# A nanobody against a cyanobacterial nucleotidyltransferase domain

A tyrosine on a largely hydrophobic helix face was the landmark of this site, on a nucleotidyltransferase domain-containing protein from Cyanobacteriota. The binder was a 126-residue nanobody, numbered sequentially along its chain. All structures and binding effects described here were predicted, not measured.

Target: MKPMPADKMQAYIETARKRQQHLQEQLRQRQTQGIELAKVAARILRETFGVSRVVLFGSILDAAAFHENSDLDIAVWDLPPADYIEAVARLLELSEFSIDLVPAELASPHVQAAIEQGMPL

Starting nanobody: QVQLVESGGGLVQAGGSLRLSCAASGNISNFIGTGWYRQTPGSQRELVATISRDGGTLAGNTNYVDSVKGRFTISGDNAKNTVYLQMSSLKPEDTAVYYCNLLTYDTRTGRLRIYWGQGTQVTVSS

A model of the two together, with the target as the first chain:
């Protein structure tokens, strides 16, 4: 197989570096947008649904694990089960982010561990 | 996964009645509750009625938006995996696309999952 010319290889490498830098900037902006959206969600959960505690957790907080299609994982305490449907529906209207709502009493052990490492809102 | 199919919509005169049905298929063993929402163009989906699970059946608490109390009734038929919305004394303001939903939870994680039907149009003429 013929090797790629060195000058063409260098151009490919430079293009890849620029694309990677741009992608990282976009991911950082999306991560910031997700955290700010989660704060809006927390206010709605407290004010409209009487939730006592809200924690953002999961990949949104880990730059190495976060990617463009990452969900917002939000844990809640004291959300009445009668309000689950309305709360989920209301949060899905906020943006294009996928929001996964987790009542803390339903969380599995490994999800509870992730919540403990989360960001209180 | 879960699929929901609404039926029973249509055109009706003010003061009339309709019965909407929502049939669920797929794995619903972990359902928490179900409900009806409605939406007009340019507006957010509005809660109409919900009914929660009580034991293995749709016999738990009901909740209605104030504007439909006394006129609409939500009920379930567990044998058919179907939830109904009986609508009476219909008003032009009830004109909307009606969606049913089903709330479940993922036993592996505890995450809530909501499924929606495709919607059925209800048009109430004056």
């Amino acid at each position: 197989m013929k090797p790629m010319p060195a000058d063409k290889m260098q151009a490919y490498i430079e293009t890849a570096r620029k694309r990677q830098q741009h992608l990282q900037e976009q991911l950082r902006q999306r991560q910031t947008q997700g955290i700010e959206l989660a704060k809006v969600a927390a206010r709605i959960l407290r004010e409209t649904f009487g939730v006592s505690r809200v924690v953002l957790f999961g990949s949104i907080l880990d730059a190495a694990a976060f990617h463009e299609n990452s969900d917002l994982d939000i844990a809640v305490w004291d959300l009445p089960p009668a309000d689950y449907i309305e709360a989920v529906a209301r949060l899905l209207e906020l943006s294009e982010f996928s929001i996964d709502l987790v009542p803390a009493e339903l969380a599995s052990p490994h999800v509870q561990a992730a919540i403990e490492q989360g960001m209180p809102l | 996964q879960v699929q929901l199919v609404e039926s029973g919509g249509g055109l009706v005169q003010a003061g009339g009645s309709l019965r909407l049905s929502c049939a669920a298929s797929g794995n619903i063993s972990n359902f928490i509750g179900t409900g009806w929402y409605r939406q007009t163009p340019g507006s957010q989906r509005e809660l109409v009625a919900t009914i929660s699970r009580d034991g293995g059946t749709l016999a738990g608490n009901t909740n209605y938006v104030d504007s439909v109390k006394g006129r609409f009734t939500i009920s379930g038929d567990n044998a058919k995996n179907t939830v109904y919305l009986q609508m009476s004394s219909l008003k032009p303001e009830d004109t909307a696309v009606y969606y049913c939903n089903l709330l479940t939870y993922d036993t592996r994680t505890g995450r809530l999952r909501i499924y929606w039907g495709q919607g059925t149009q209800v048009t109430v003429s004056s």

That tyrosine, target Y84, touched binder I32, L103 and L112. Binder Y37, T50, I114 and W116 helped cover the neighboring target I85, V88 and A89. CDR3 also ran along the target's D100–P103 strand and reached the loop holding S108. Each variant was built on the current lead and compared with it.

## The CDR3 tip

The sequence containing T109M was predicted to bind the target far more loosely. Binder T109 had shared a backbone hydrogen bond with target S108 and rested against target V111. With methionine, no reliable complex emerged. A short, branched side chain may suit this turn better than a long, flexible one, but there was no pose to confirm that. The starting design remained the lead.

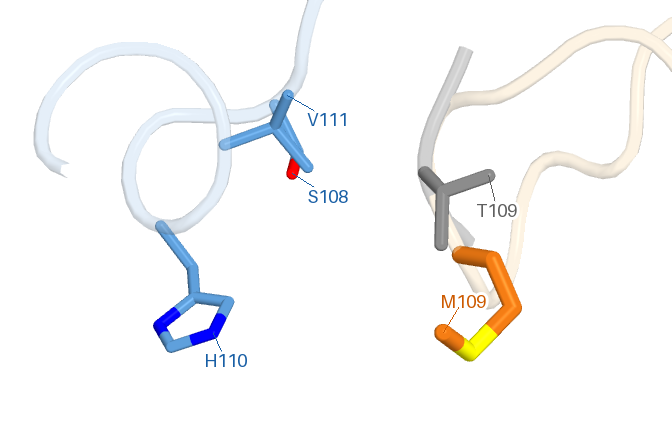
T109M near target S108, H110 and V111, with the old side chain in gray, the new one in orange and target residues in blue. Dashes in these pictures mark polar contacts in a single prediction; the description keeps to bonds found in a majority of the models.

## CDR1 and CDR2 beside the helix

With T34A, the binder was computed to bind more strongly, and this variant became the current lead. Both threonine and alanine at this CDR1 position only grazed target I85. Elsewhere, binder Y37 gained contact with target L92, while framework L47 met target A89 and formed a backbone hydrogen bond to E93. The backbone bond between binder L112 and target L101 was lost. The smaller side chain may have let the framework settle differently on the helix.

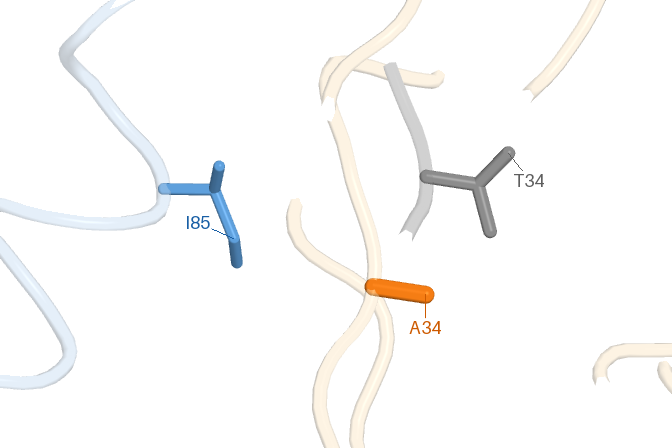
T34A beside target I85.

For A34L/S52G, the computation gave weaker binding, and neither substitution was kept. L34 still only brushed target I85, while glycine gave up the light contact that CDR2 S52 had made with target A82 and I85. Leucine added bulk without useful packing, and glycine may have loosened the loop, but their effects could not be separated.

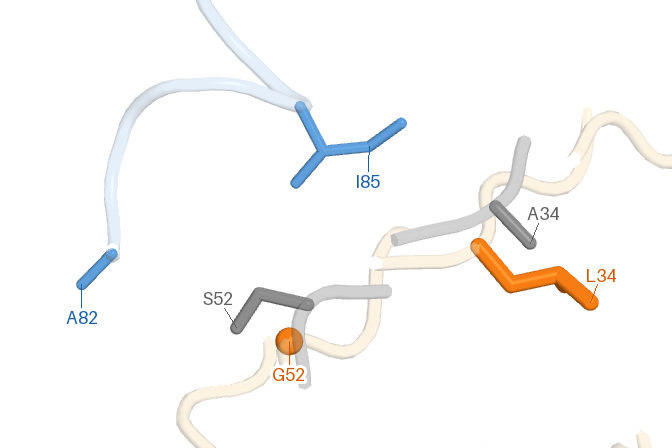
A34L/S52G with target A82 and I85.

Predicted affinity after G33F/A34G stood far below that of the current lead. Both CDR1 residues had lightly touched target I85, and the variant gave no dependable pose. An aromatic ring may have crowded the helix, or moving the glycine may have disturbed the loop.

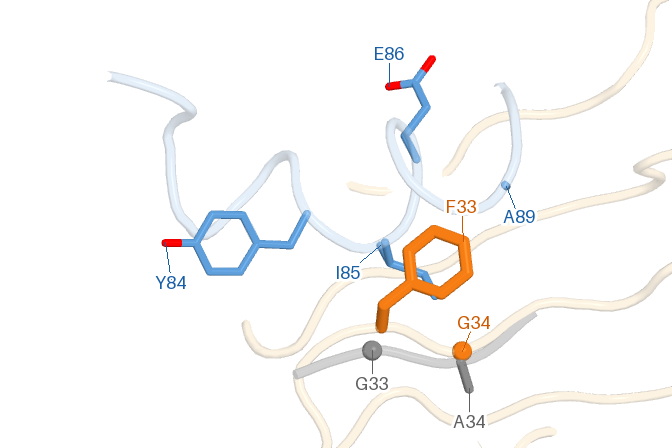
G33F/A34G laid onto the earlier design's pose, with target Y84, I85, E86 and A89.

S52L sharply lowered the modelled affinity. Serine had sat at the edge of target A82 and I85, and the leucine variant could not be placed with confidence. The contacts therefore offered no explanation, and the lead still carried only T34A.

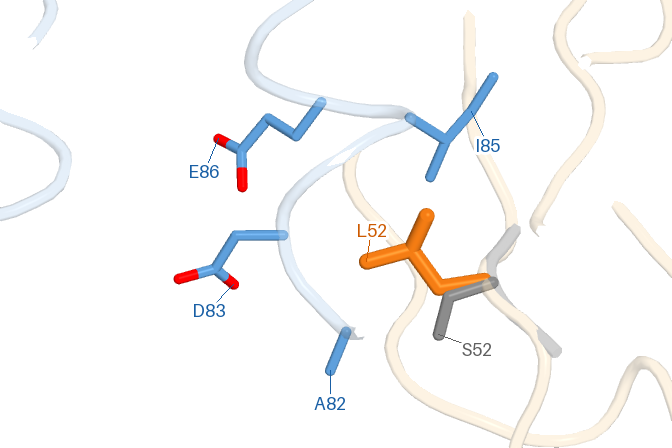
S52L laid onto the earlier design's pose, with target A82, D83, I85 and E86.

## CDR3 between strand and helix

The R111S/I114L variant gained predicted affinity and became the current lead. Binder R111 had formed salt bridges with target D73 and D100, whereas serine simply lay against D100. At binder position 114, isoleucine had touched target V88 and L92, and leucine covered I85, V88 and A89.

Binder L47 moved from target A89 and E93 to E86, and Y37 left target L92. At the CDR3 tip, R108 regained a backbone hydrogen bond to target S108, and T109 regained target V111. Leucine's different branching may have suited the hydrophobic helix, and exposed salt bridges often earn little because the charges must shed water. Still, neither substitution could be credited alone.

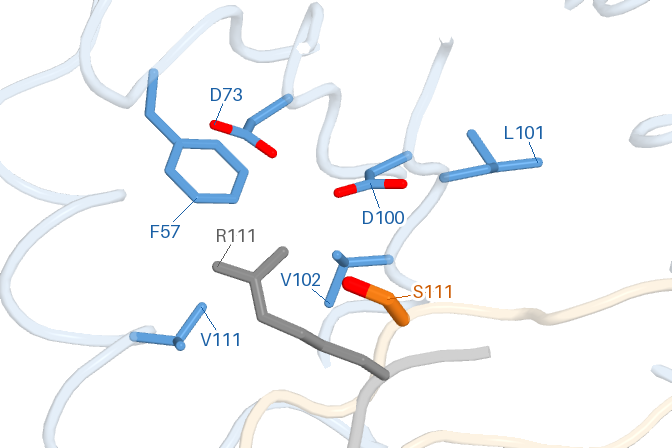
R111S with target F57, D73, D100, L101, V102 and V111.

## The interface rim

The sequence containing L58F was predicted to bind about as tightly as the current lead. Neither residue at this CDR2 position made lasting contact with the target, so the ring had nothing to pack against. Binder L47 lost its contact with target E86 at no evident cost. The substitution was not kept.

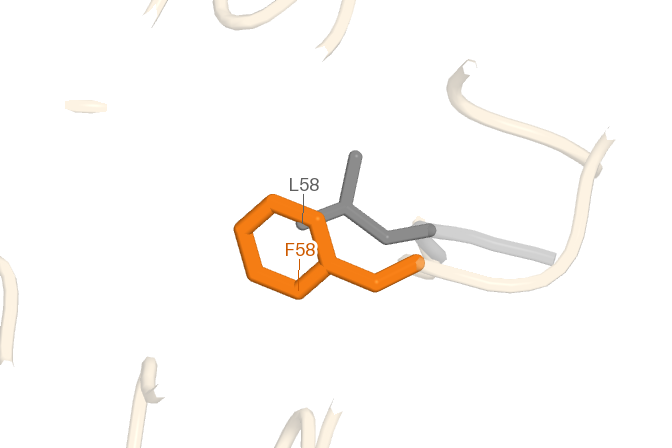
L58F, with no target residue close enough to be drawn.

With A34S, computed binding again matched the lead. Serine skimmed target I85 as alanine had, and its hydroxyl found no target partner. Alanine stayed.

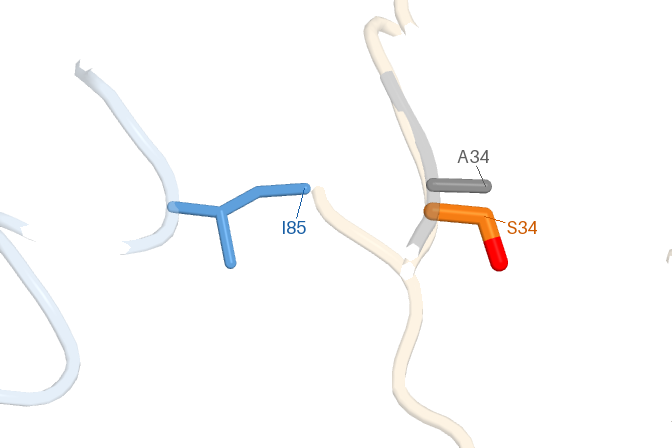
A34S beside target I85.

For R108S, the prediction was essentially unaltered binding. The new binder serine kept the hydrogen bond to the target's own S108. That bond involved backbone, which probably explains why the long, charged side chain was dispensable. The lead did not change.

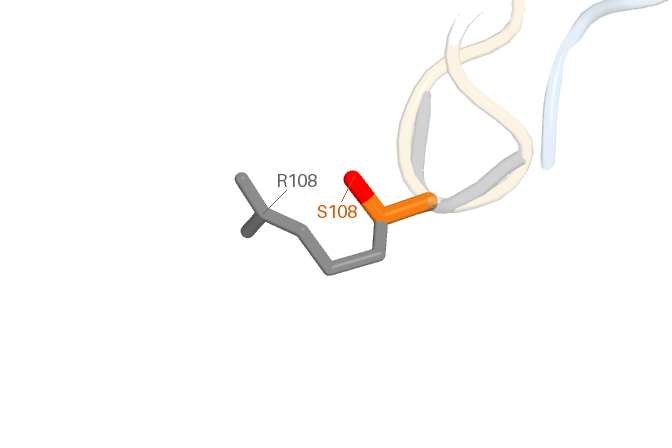
R108S, with no target residue close enough to be drawn.

Modelled affinity after S52L, now on the T34A/R111S/I114L background, stood level with the current lead. Here S52 had no stable target contact, while leucine packed against target P81 and A82, and binder Y37 picked up target I85. The extra packing brought no clear gain and was not kept. Since the same substitution had been very costly earlier, tolerance of leucine apparently depended on the rest of the binder.

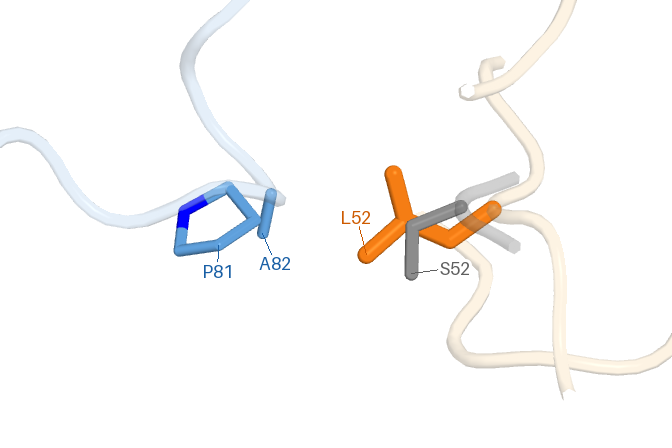
S52L with target P81 and A82.

S29R/A34S neither raised nor lowered the predicted affinity appreciably, and was set aside. CDR1 position 29 stayed clear of the target with either residue, so the new charge had no partner there. S34 again grazed target I85, and binder L112 lost its packing on target L101.

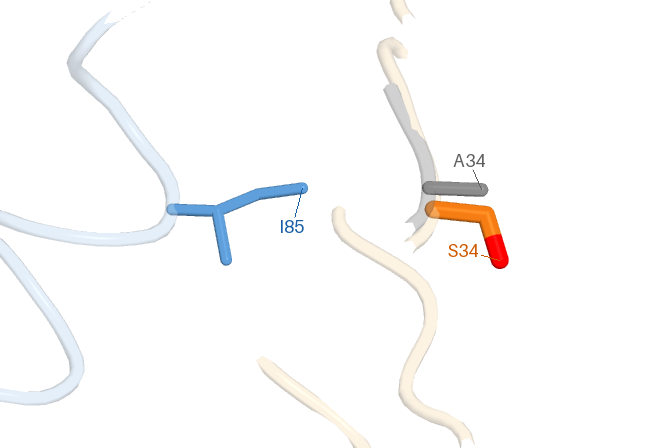
A34S, from the S29R/A34S variant, beside target I85.

## CDR3 along the strand and its acidic patch

The A34S/S111R variant lost a great deal of predicted affinity. Arginine restored the salt bridges to target D73 and D100 and packed on D100 and V102, while position 34 still brushed target I85. Binder L47 lost target E86 and L112 lost target L101, but each loss had also occurred without penalty. Because A34S alone had been neutral, suspicion fell on arginine or on the combination. The contacts did not explain the size of the drop, and the lead stood.

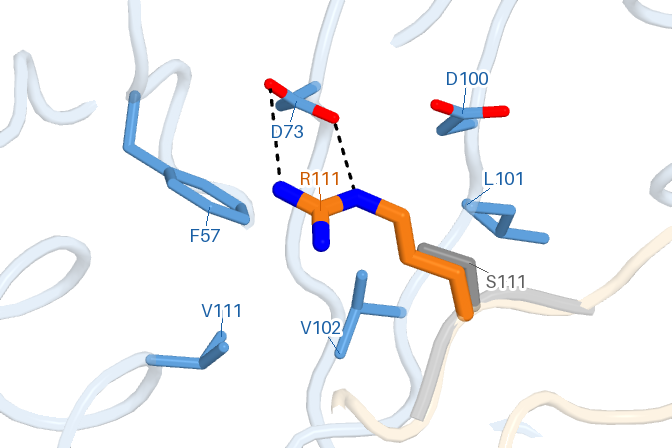
S111R, from the A34S/S111R variant, with target F57, D73, D100, L101, V102 and V111.

The sequence containing Y105I was predicted to bind with much the same tightness. Isoleucine packed on target L106 as tyrosine had, suggesting that this spot needed a hydrophobic surface more than a ring or hydroxyl. The L47 contact with target E86 and the L112 packing on target L101 both disappeared here too. Tyrosine was retained.

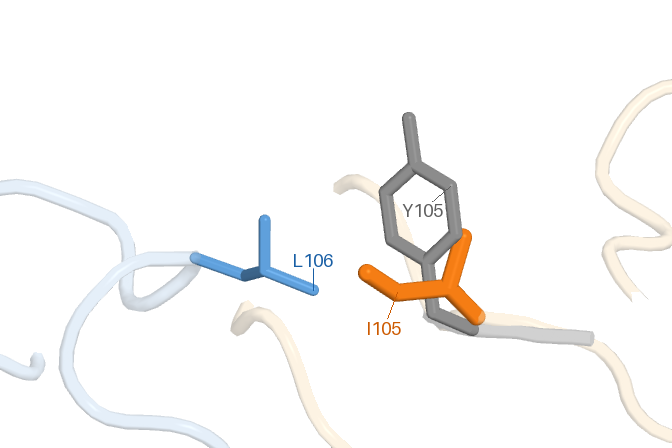
Y105I against target L106.

With R113Q, the binder was computed to bind about as strongly as the current lead. Binder R113 had formed a salt bridge with target D100, while glutamine made no persistent contact. Binder L47 also left target E86. The charge pair apparently contributed little, though arginine stayed in the lead.

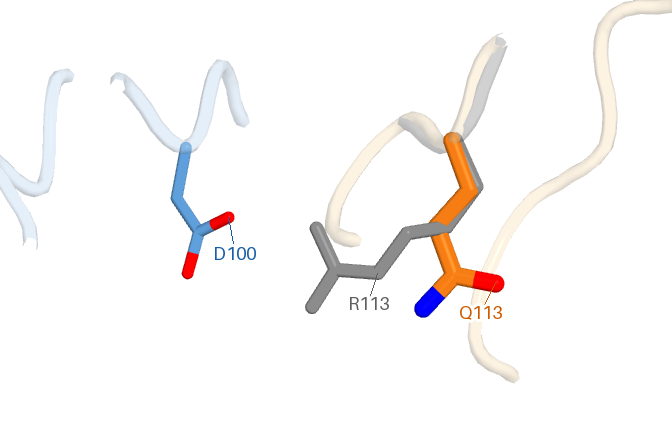
R113Q near target D100.

For S52L/S111R, computed binding was roughly unchanged, and the pair was not adopted. L52 again packed on target P81 and A82. R111 again bridged target D73 and D100 and lay against D100 and V102. Arginine was thus tolerated alongside L52, but showed no advantage in either pairing.

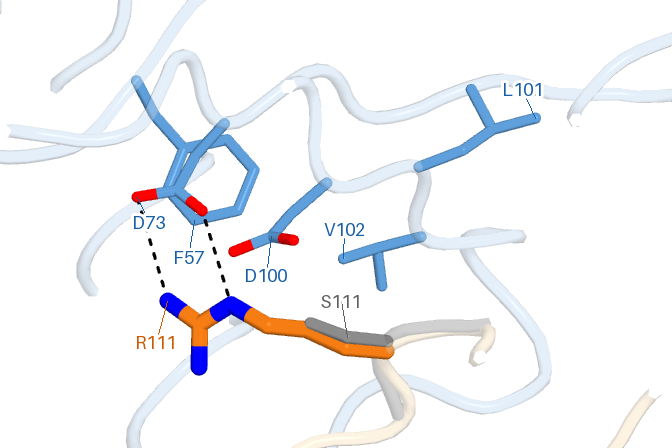
S111R, from the S52L/S111R variant, with target F57, D73, D100, L101 and V102.

## The whole interface

The best design overall carried T34A/R111S/I114L. It was predicted to bind far better than the starting nanobody, with a confidently modelled interface.

Final nanobody: QVQLVESGGGLVQAGGSLRLSCAASGNISNFIGAGWYRQTPGSQRELVATISRDGGTLAGNTNYVDSVKGRFTISGDNAKNTVYLQMSSLKPEDTAVYYCNLLTYDTRTGSLRLYWGQGTQVTVSS

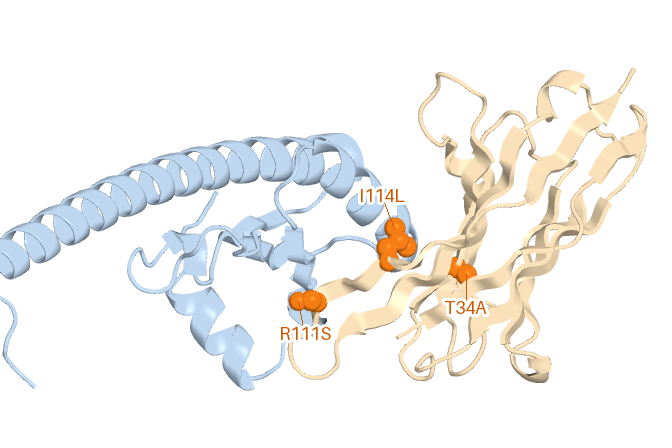
The final complex, with the target in pale blue, the binder in pale orange and the side chains that differ from the start as orange spheres.

The predictions favored hydrophobic coverage of target Y84, I85, V88 and A89. Binder I32, Y37, T50, L103, L112 and L114 supplied it, with L47 on target E86 and N63 hydrogen-bonded to the backbone of target A82. CDR3 was further held by backbone bonds from L112 to target L101 and from T109 to target S108. Of these positions, only 109 and 114 were varied, so the roles of the rest were inferred from contacts.

The favored side chains were a small alanine or serine at binder 34, threonine over methionine at 109, and serine at 111 together with leucine at 114. Either tyrosine or isoleucine served at 105, against target L106. The substitutions tried at 29, 58, 108 and 113 made little difference.

The predictions argued against T109M, G33F/A34G, A34L/S52G and A34S/S111R, and against assuming that leucine at 52 would be tolerated in every background. They also gave little reason to chase salt bridges with target D73 and D100, since variants with more of them were never predicted to bind better.